Biochemist: What are the target and the starting design?

The target, a gp53-like domain-containing protein from Megamonas funiformis: MFHSPHCRLCEQWGKGHDTQTIIFPIAFTQQAFCCIVTPIGGGQGSDRVYSLSVKSFQILCGTNNDGLWLALGI

The starting nanobody: QVKLEESGGGLVQAGGSLRLSCAASGRTSSFSDVGWFRQTPGKERELVAAIDWSSGTPHYADSVKGRFTISRDNAKSTVYLQMNSLKPEDTAVYYCAAAEGYPFGDYWGPGTQVTVSS

A model of the two together, with the target as the first chain:
């Protein structure tokens, strides 16, 4: 395990359902920079990330729809 | 500055109804979504419902679909959560939150307690 203060860019991804809290498999150690959501189907409503943190976010990907997400952070 | 204030919480018996209100003051024109979250002690907040600020399109968690209805009154900058057929599992502190588009983050109200007795 490194004791260095070096930060490495990390990518995490998965699938979620509208309104789900997505918990990252590994929490970012410093900051989640962004999260992109791509809806799988043609649901209505927002395609958004709510409350992005180092540990989690809530996914909006269309009413009754699933979405793919990609998060970047350090 | 934007402020959110919830009202309408309280004690209700199972099978009953409550209507929560979230009054927004300040500039609301940049909101992307307004949502209701709930939290029980020892658990993380969960999103219950959200409404797209511009279109009015709602989103619901599976646990509340068919029982809860989110709506908005843009003239009053107020969002409502009509909660019907309440269950003891719905007992929580309910928070209103507004997203100001990515990446501006969220504004949160102080919360209102909802207690559903069996």
């Amino acid at each position: 395990m490194f004791h260095s203060p070096h930060c490495r860019l990390c990518e995490q991804w998965g699938k979620g359902h509208d309104t789900q809290t997505i918990i990252f498999p590994i929490a970012f150690t410093q900051q989640a920079f962004c999260c992109i959501v791509t809806p799988i189907g043609g649901g209505q409503g927002s395609d958004r990330v709510y409350s992005l943190s180092v540990k989690s976010f809530q996914i909006l990907c269309g009413t009754n729809n699933d979405g793919l997400w990609l998060a970047l952070g350090i | 500055q934007v402020k959110l204030e919830e009202s309408g919480g309280g004690l209700v018996q199972a099978g009953g109804s409550l209507r929560l209100s979230c009054a927004a003051s300040g500039r609301t024109s940049s909101f992307s979504d307004v949502g209701w979250f709930r939290q029980t002690p020892g658990k993380e907040r969960e999103l219950v419902a959200a409404i797209d600020w511009s279109s009015g399109t709602p989103h619901y968690a599976d646990s509340v679909k068919g029982r809860f209805t989110i709506s908005r009154d843009n003239a009053k900058s107020t969002v409502y959560l009509q909660m019907n057929s309440l269950k003891p599992e719905d007992t929580a502190v309910y928070y209103c939150a507004a997203a100001e588009g990515y990446p501006f983050g969220d504004y949160w109200g102080p919360g209102t307690q909802v207690t559903v007795s069996s």

Structural biologist: The nanobody sits across target strands and loops. Its CDR1 meets target S46, R48 and Y50, its CDR2 reaches D18, Q44 to S46, and the stretch around L60, and its CDR3 meets Y50 and S51. Binder framework residues F37 and L47 also rest on the strands. Numbering is sequential along each chain, not by an antibody scheme. All structures and binding outcomes here are computed predictions, not measurements.

Biochemist: The first variant changes the binder with S32->D and P58->G. What happens?

Structural biologist: S32 lies against target R48, and the P58 backbone hydrogen-bonds to target T63. Predicted binding is essentially unchanged, so the start remains the parent, the design that new variants build on. D32 still touches R48, G58 only grazes T63, and binder Y102 gains contacts with target C34 and C35. Gains and losses may cancel.

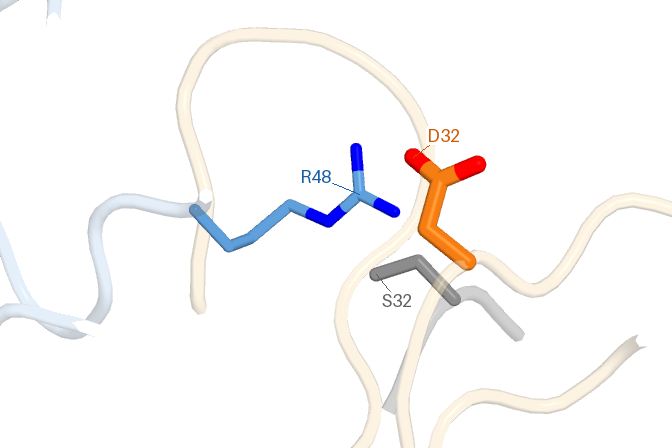
Binder S32->D beside target R48, with the old side chain gray, the new one orange and target residues blue. Dashes in these pictures mark polar contacts in a single prediction; only those that persist from model to model count as bonds in the text.

Biochemist: What about T57->I, P58->R and D106->Y?

Structural biologist: In CDR2, T57 touches target Q44 and G45, while P58 bonds to T63. In CDR3, D106 hydrogen-bonds to target S51. The trio is predicted to strengthen binding greatly, and this variant becomes the parent. I57 extends its contacts to T63, and R58 keeps the backbone bond. Y106 lies against target R48 and Y50 and bonds to the V49 backbone, while binder D33 trades a hydrogen bond to target S46 for one to Y50. Fuller packing by larger side chains probably helps, though no single change can be credited.

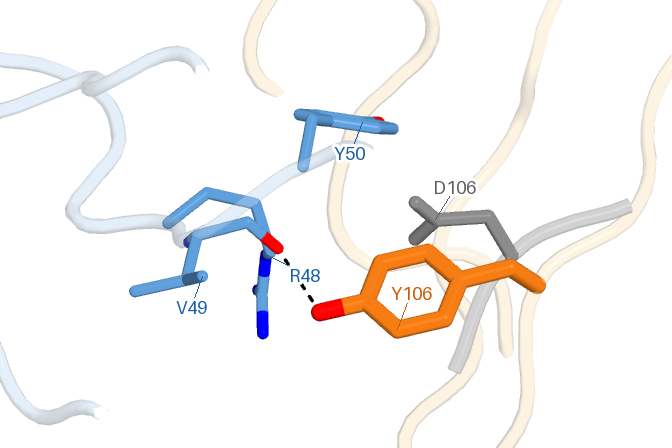
D106->Y with target R48, V49 and Y50, the old binder laid onto the new pose.

Biochemist: And S32->P with Y106->W?

Structural biologist: In this parent, S32 hydrogen-bonds to target R48, and Y106 spans target R48 to Y50. The pair is predicted to weaken binding sharply and is dropped. No reliable pose emerges, so there are no new contacts to read. Proline may distort CDR1, or tryptophan may be too bulky.

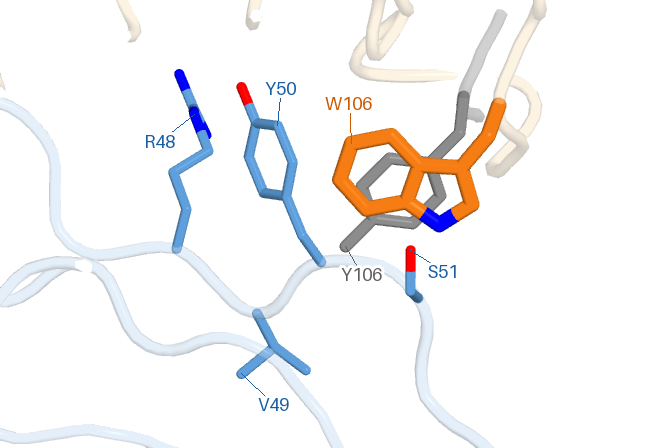
Y106->W with target R48, V49, Y50 and S51.

Biochemist: What if those positions take S32->Y and Y106->Q?

Structural biologist: The same contacts with target R48 to Y50 are at stake. Modelled binding strengthens, making this the new parent. Y32 rests against R48, while Q106 touches Y50 and hydrogen-bonds to the backbones of target V49 and S51. Binder D33 regains its bond to target S46, although I57 and R58 loosen from target T63, and W108 leaves Y50. Glutamine's amide plausibly suits the exposed backbone, and an aromatic ring suits arginine, but their effects are not separated.

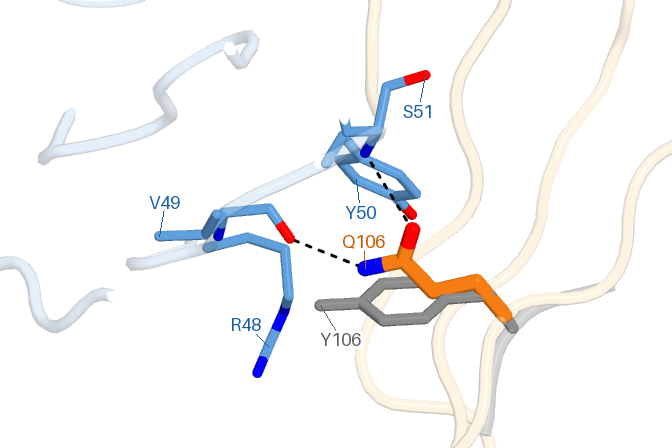
Y106->Q with target R48, V49, Y50 and S51.

Biochemist: How do Y32->F, G35->N and D52->E fare?

Structural biologist: Y32 touches target R48, G35 grazes target Y50, and D52 touches target G45 and bonds to S46. Binding is predicted to weaken, so the parent stays. N35 bonds to Y50 and E52 adds a bond to the S46 backbone, but F32 has no lasting partner, and binder D33 loses contacts with S46 and R48. The new bonds may not repay that disturbance of CDR1.

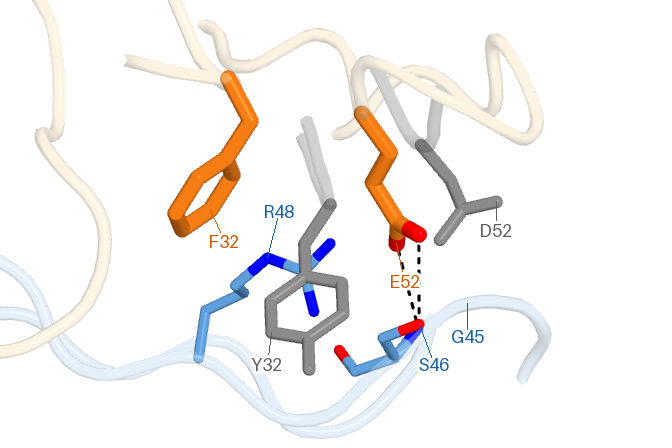
D52->E and Y32->F with target G45, S46 and R48.

Biochemist: What about D33->M, H59->T and Q106->G?

Structural biologist: D33, in CDR1, forms a salt bridge with target R48 and hydrogen bonds with S46 and Y50. H59, in CDR2, bonds to target D18 and the S46 backbone, nestling against G45, L60, G62 and T63. Q106 holds the target backbone at V49 and S51. Predicted binding is far weaker, with no dependable pose, and the parent stands. Removing three polar anchors together is the likely cause.

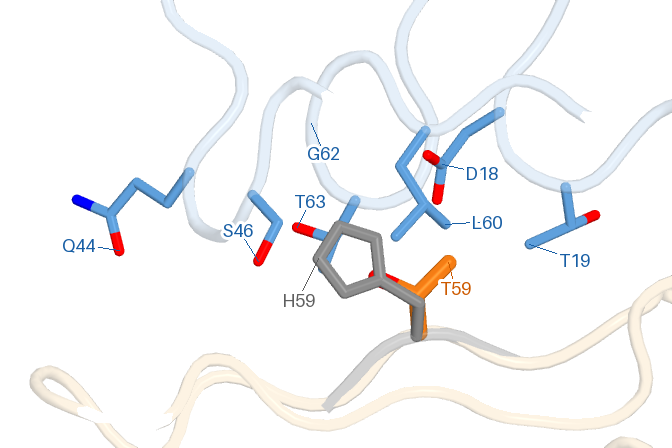
H59->T laid onto the parent's pose, with target residues including D18, S46 and L60.

Biochemist: And D33->L with A97->Y?

Structural biologist: D33 links target S46, R48 and Y50, and A97 in CDR3 also touches Y50. These changes are predicted to weaken binding severely and are not kept. The placement is uncertain, but leucine cannot form the salt bridge, and tyrosine may crowd Y50.

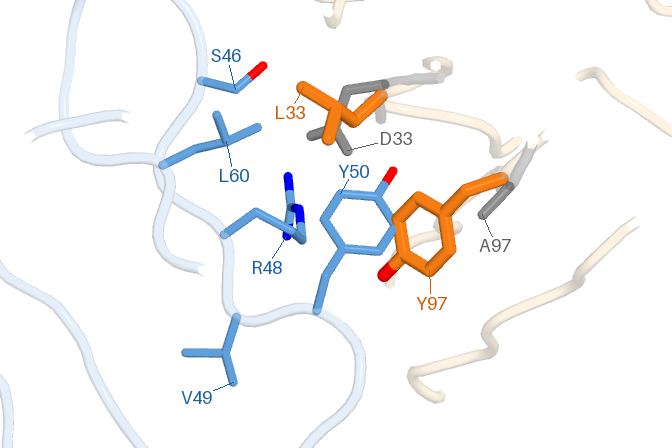
D33->L and A97->Y laid onto the parent's pose, near target S46, R48 and Y50.

Biochemist: What comes of D33->N, G35->W and A99->L?

Structural biologist: All three old residues border target Y50, G35 only faintly. A99 bonds to it through its own backbone and also touches target R48. A large weakening is predicted, without a trustworthy pose, so the parent remains. Asparagine keeps aspartate's shape but loses its charge, and the two bulkier residues may not fit around Y50.

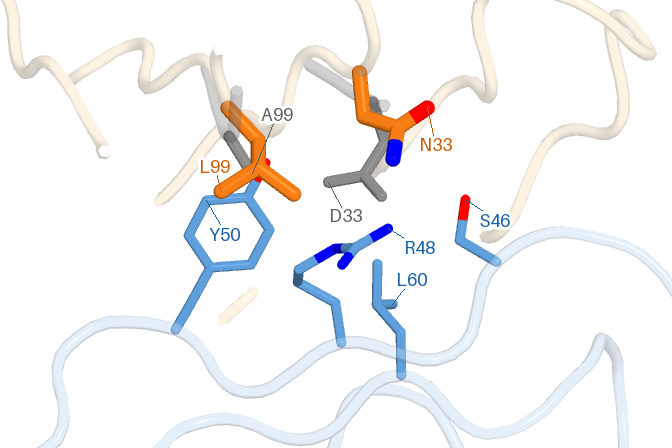
D33->N and A99->L laid onto the parent's pose, with target S46, R48, Y50 and L60.

Biochemist: Then D33->M, H59->Q and Q106->L?

Structural biologist: D33 pairs with target R48, H59 with target D18, and Q106 with the target backbone. Computed binding weakens greatly, and the variant is set aside. No clear pose forms. Glutamine can still hydrogen-bond, but the methionine and leucine side chains presumably cannot replace the other polar links.

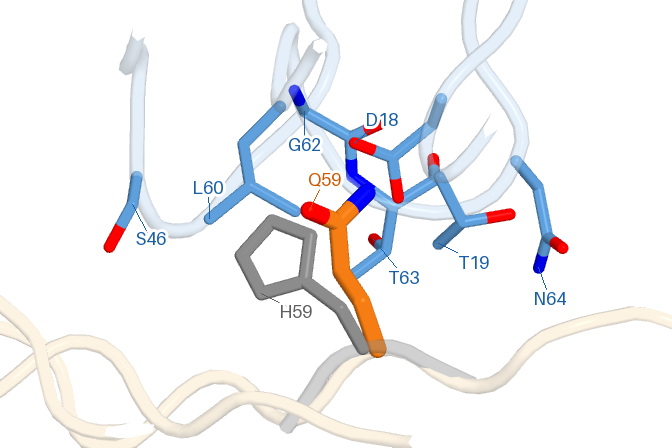
H59->Q laid onto the parent's pose, near target D18, S46, L60 and T63.

Biochemist: What do R58->P and P103->E do?

Structural biologist: R58 only brushes target T63, and P103 in CDR3 has no consistent target contact. They are predicted to weaken binding, so neither carries forward. P58 restores the backbone bond to T63, E103 bonds to target S51, and binder D62 and K65 reach target H17. However, the pose shifts, and binder D33 loses its packing against S46 and R48 and its backbone bond to Y50. That loss may outweigh the added bonds.

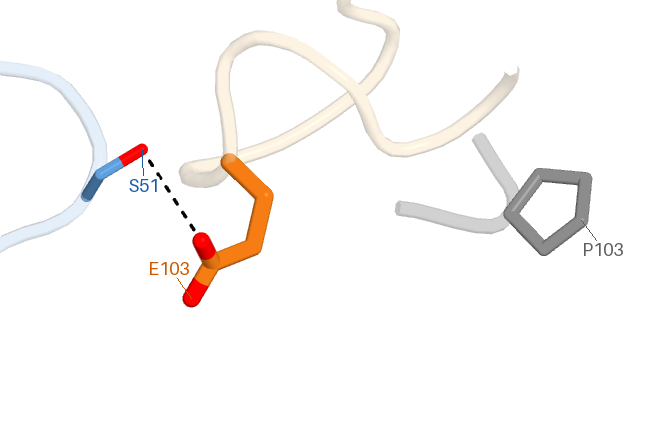
P103->E with target S51, the old binder laid onto the new pose.

Biochemist: How about Y32->M and A97->K?

Structural biologist: Y32 leans on target R48, and A97 on target Y50. Much weaker binding is expected, and the parent is retained. With no settled pose, I can only suggest that a long, charged lysine fits poorly in alanine's place, or that the lost ring matters.

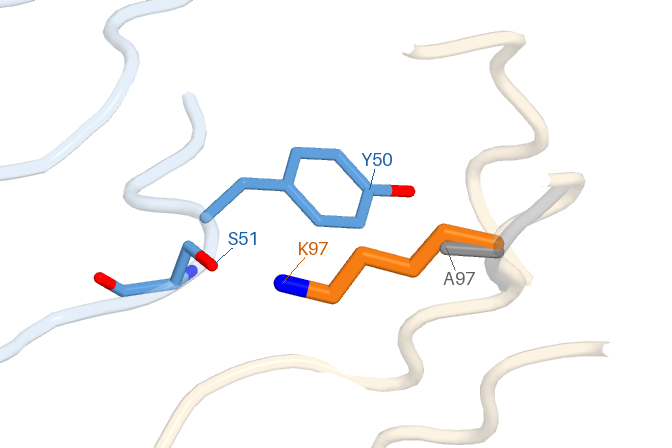
A97->K laid onto the parent's pose, with target Y50 and S51.

Biochemist: And D33->L, A97->L and A99->Q?

Structural biologist: All three old residues contact target Y50, with D33 and A99 also meeting R48. Modelled binding weakens steeply, so the parent stays. In a shifted pose, L33 touches target R48, Y50 and L60, L97 meets Y50 and S51, and Q99 bonds to the V49 and S51 backbones. Binder D52 takes up a salt bridge with R48, but framework E44 and R45 lose bonds to target S56, T21 and Q58. The new contacts seem to come at the expense of the overall fit.

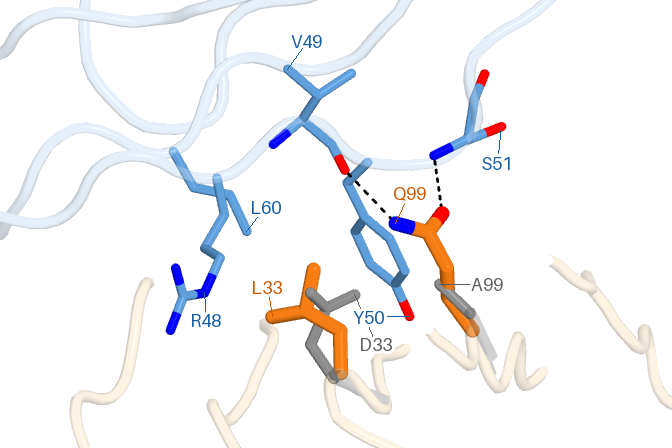
D33->L and A99->Q with target R48 to S51 and L60, the old binder laid onto the new pose.

Biochemist: What about D33->I with H59->Y?

Structural biologist: D33 bridges to target R48, H59 bonds to target D18, and both hold target S46. The pair is predicted to weaken binding drastically and is discarded. No credible pose results. Isoleucine lacks the charge, and tyrosine may overfill the histidine's niche.

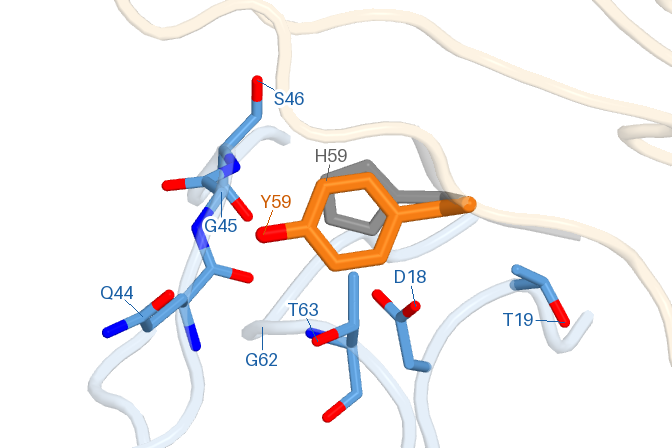
H59->Y laid onto the parent's pose, near target D18, G45, S46 and T63.

Biochemist: And D33->G with D52->R?

Structural biologist: Both aspartates hydrogen-bond to target S46, and D33 pairs with target R48. Predicted binding falls far below that of the parent, which is kept. The binder finds no definite position, perhaps because two negative charges vanish and a positive one arrives near R48.

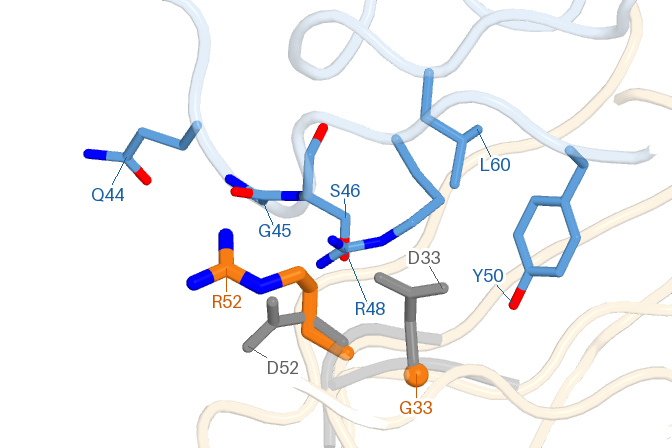
D33->G and D52->R laid onto the parent's pose, near target G45, S46, R48 and Y50.

Biochemist: What happens with D33->G, A97->T and A99->F?

Structural biologist: The old residues cluster around target Y50 and R48. This variant is also predicted to weaken binding greatly and is not adopted. Its pose is unresolved, but glycine removes the salt bridge, and the larger CDR3 residues may crowd Y50.

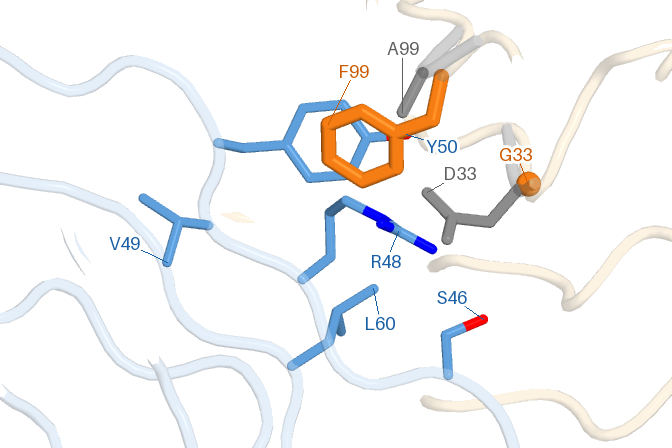
D33->G and A99->F laid onto the parent's pose, near target S46, R48 and Y50.

Biochemist: How do A50->E and I57->L fare?

Structural biologist: In CDR2, binder A50 touches target L60, and I57 touches target Q44 and G45. The prediction is much weaker binding with no reliable pose, leaving the parent in place. A charge against hydrophobic L60 is a plausible cause, although the leucine could contribute.

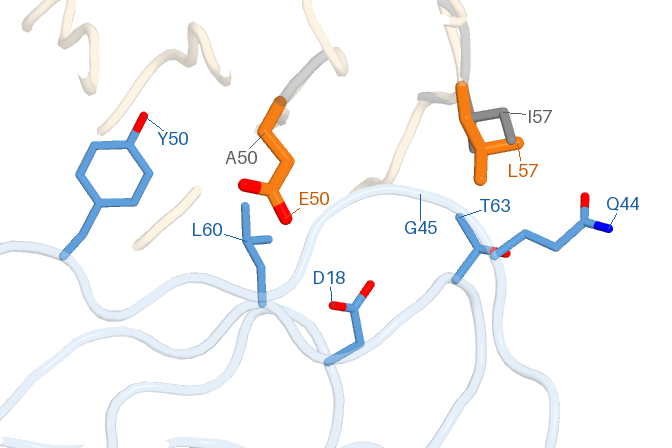
A50->E and I57->L laid onto the parent's pose, near target Q44, G45 and L60.

Biochemist: Which design comes out best overall?

Structural biologist: The one carrying S32->Y, T57->I, P58->R and D106->Q. It is predicted to bind far more strongly than the start, with moderate confidence in the modelled interface.

Its sequence: QVKLEESGGGLVQAGGSLRLSCAASGRTSSFYDVGWFRQTPGKERELVAAIDWSSGIRHYADSVKGRFTISRDNAKSTVYLQMNSLKPEDTAVYYCAAAEGYPFGQYWGPGTQVTVSS

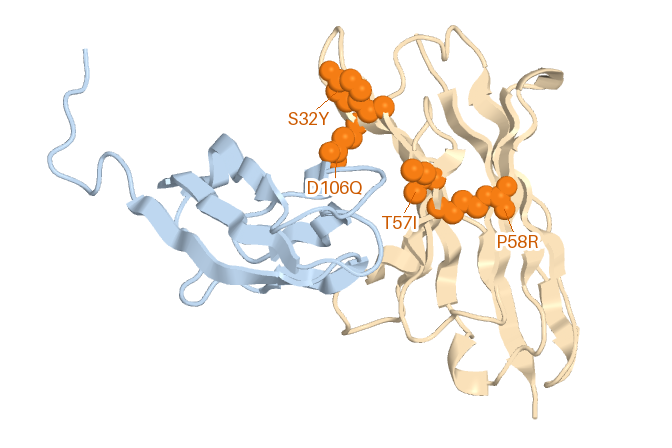
The whole final complex, target pale blue and binder pale orange, with side chains that differ from the start as orange spheres.

Biochemist: So what does this target want from a binder?

Structural biologist: The predictions favor aspartate at binder position 33, linking target S46, R48 and Y50, and histidine at 59, between target D18 and S46. Every variant replacing either has far weaker predicted binding, though each also carries other changes. They also favor tyrosine at 32 against target R48 together with glutamine at 106 along the target backbone. Binder I57 and D52 cover the target loop from Q44 to S46, while framework F37, E44, R45 and L47 hold the strands.

Small residues appear best at binder 35, 97 and 99, around target Y50, and at binder 50, against target L60. The predictions argue against adding bulk or charge there, and against gaining hydrogen bonds elsewhere at the cost of binder D33's contacts.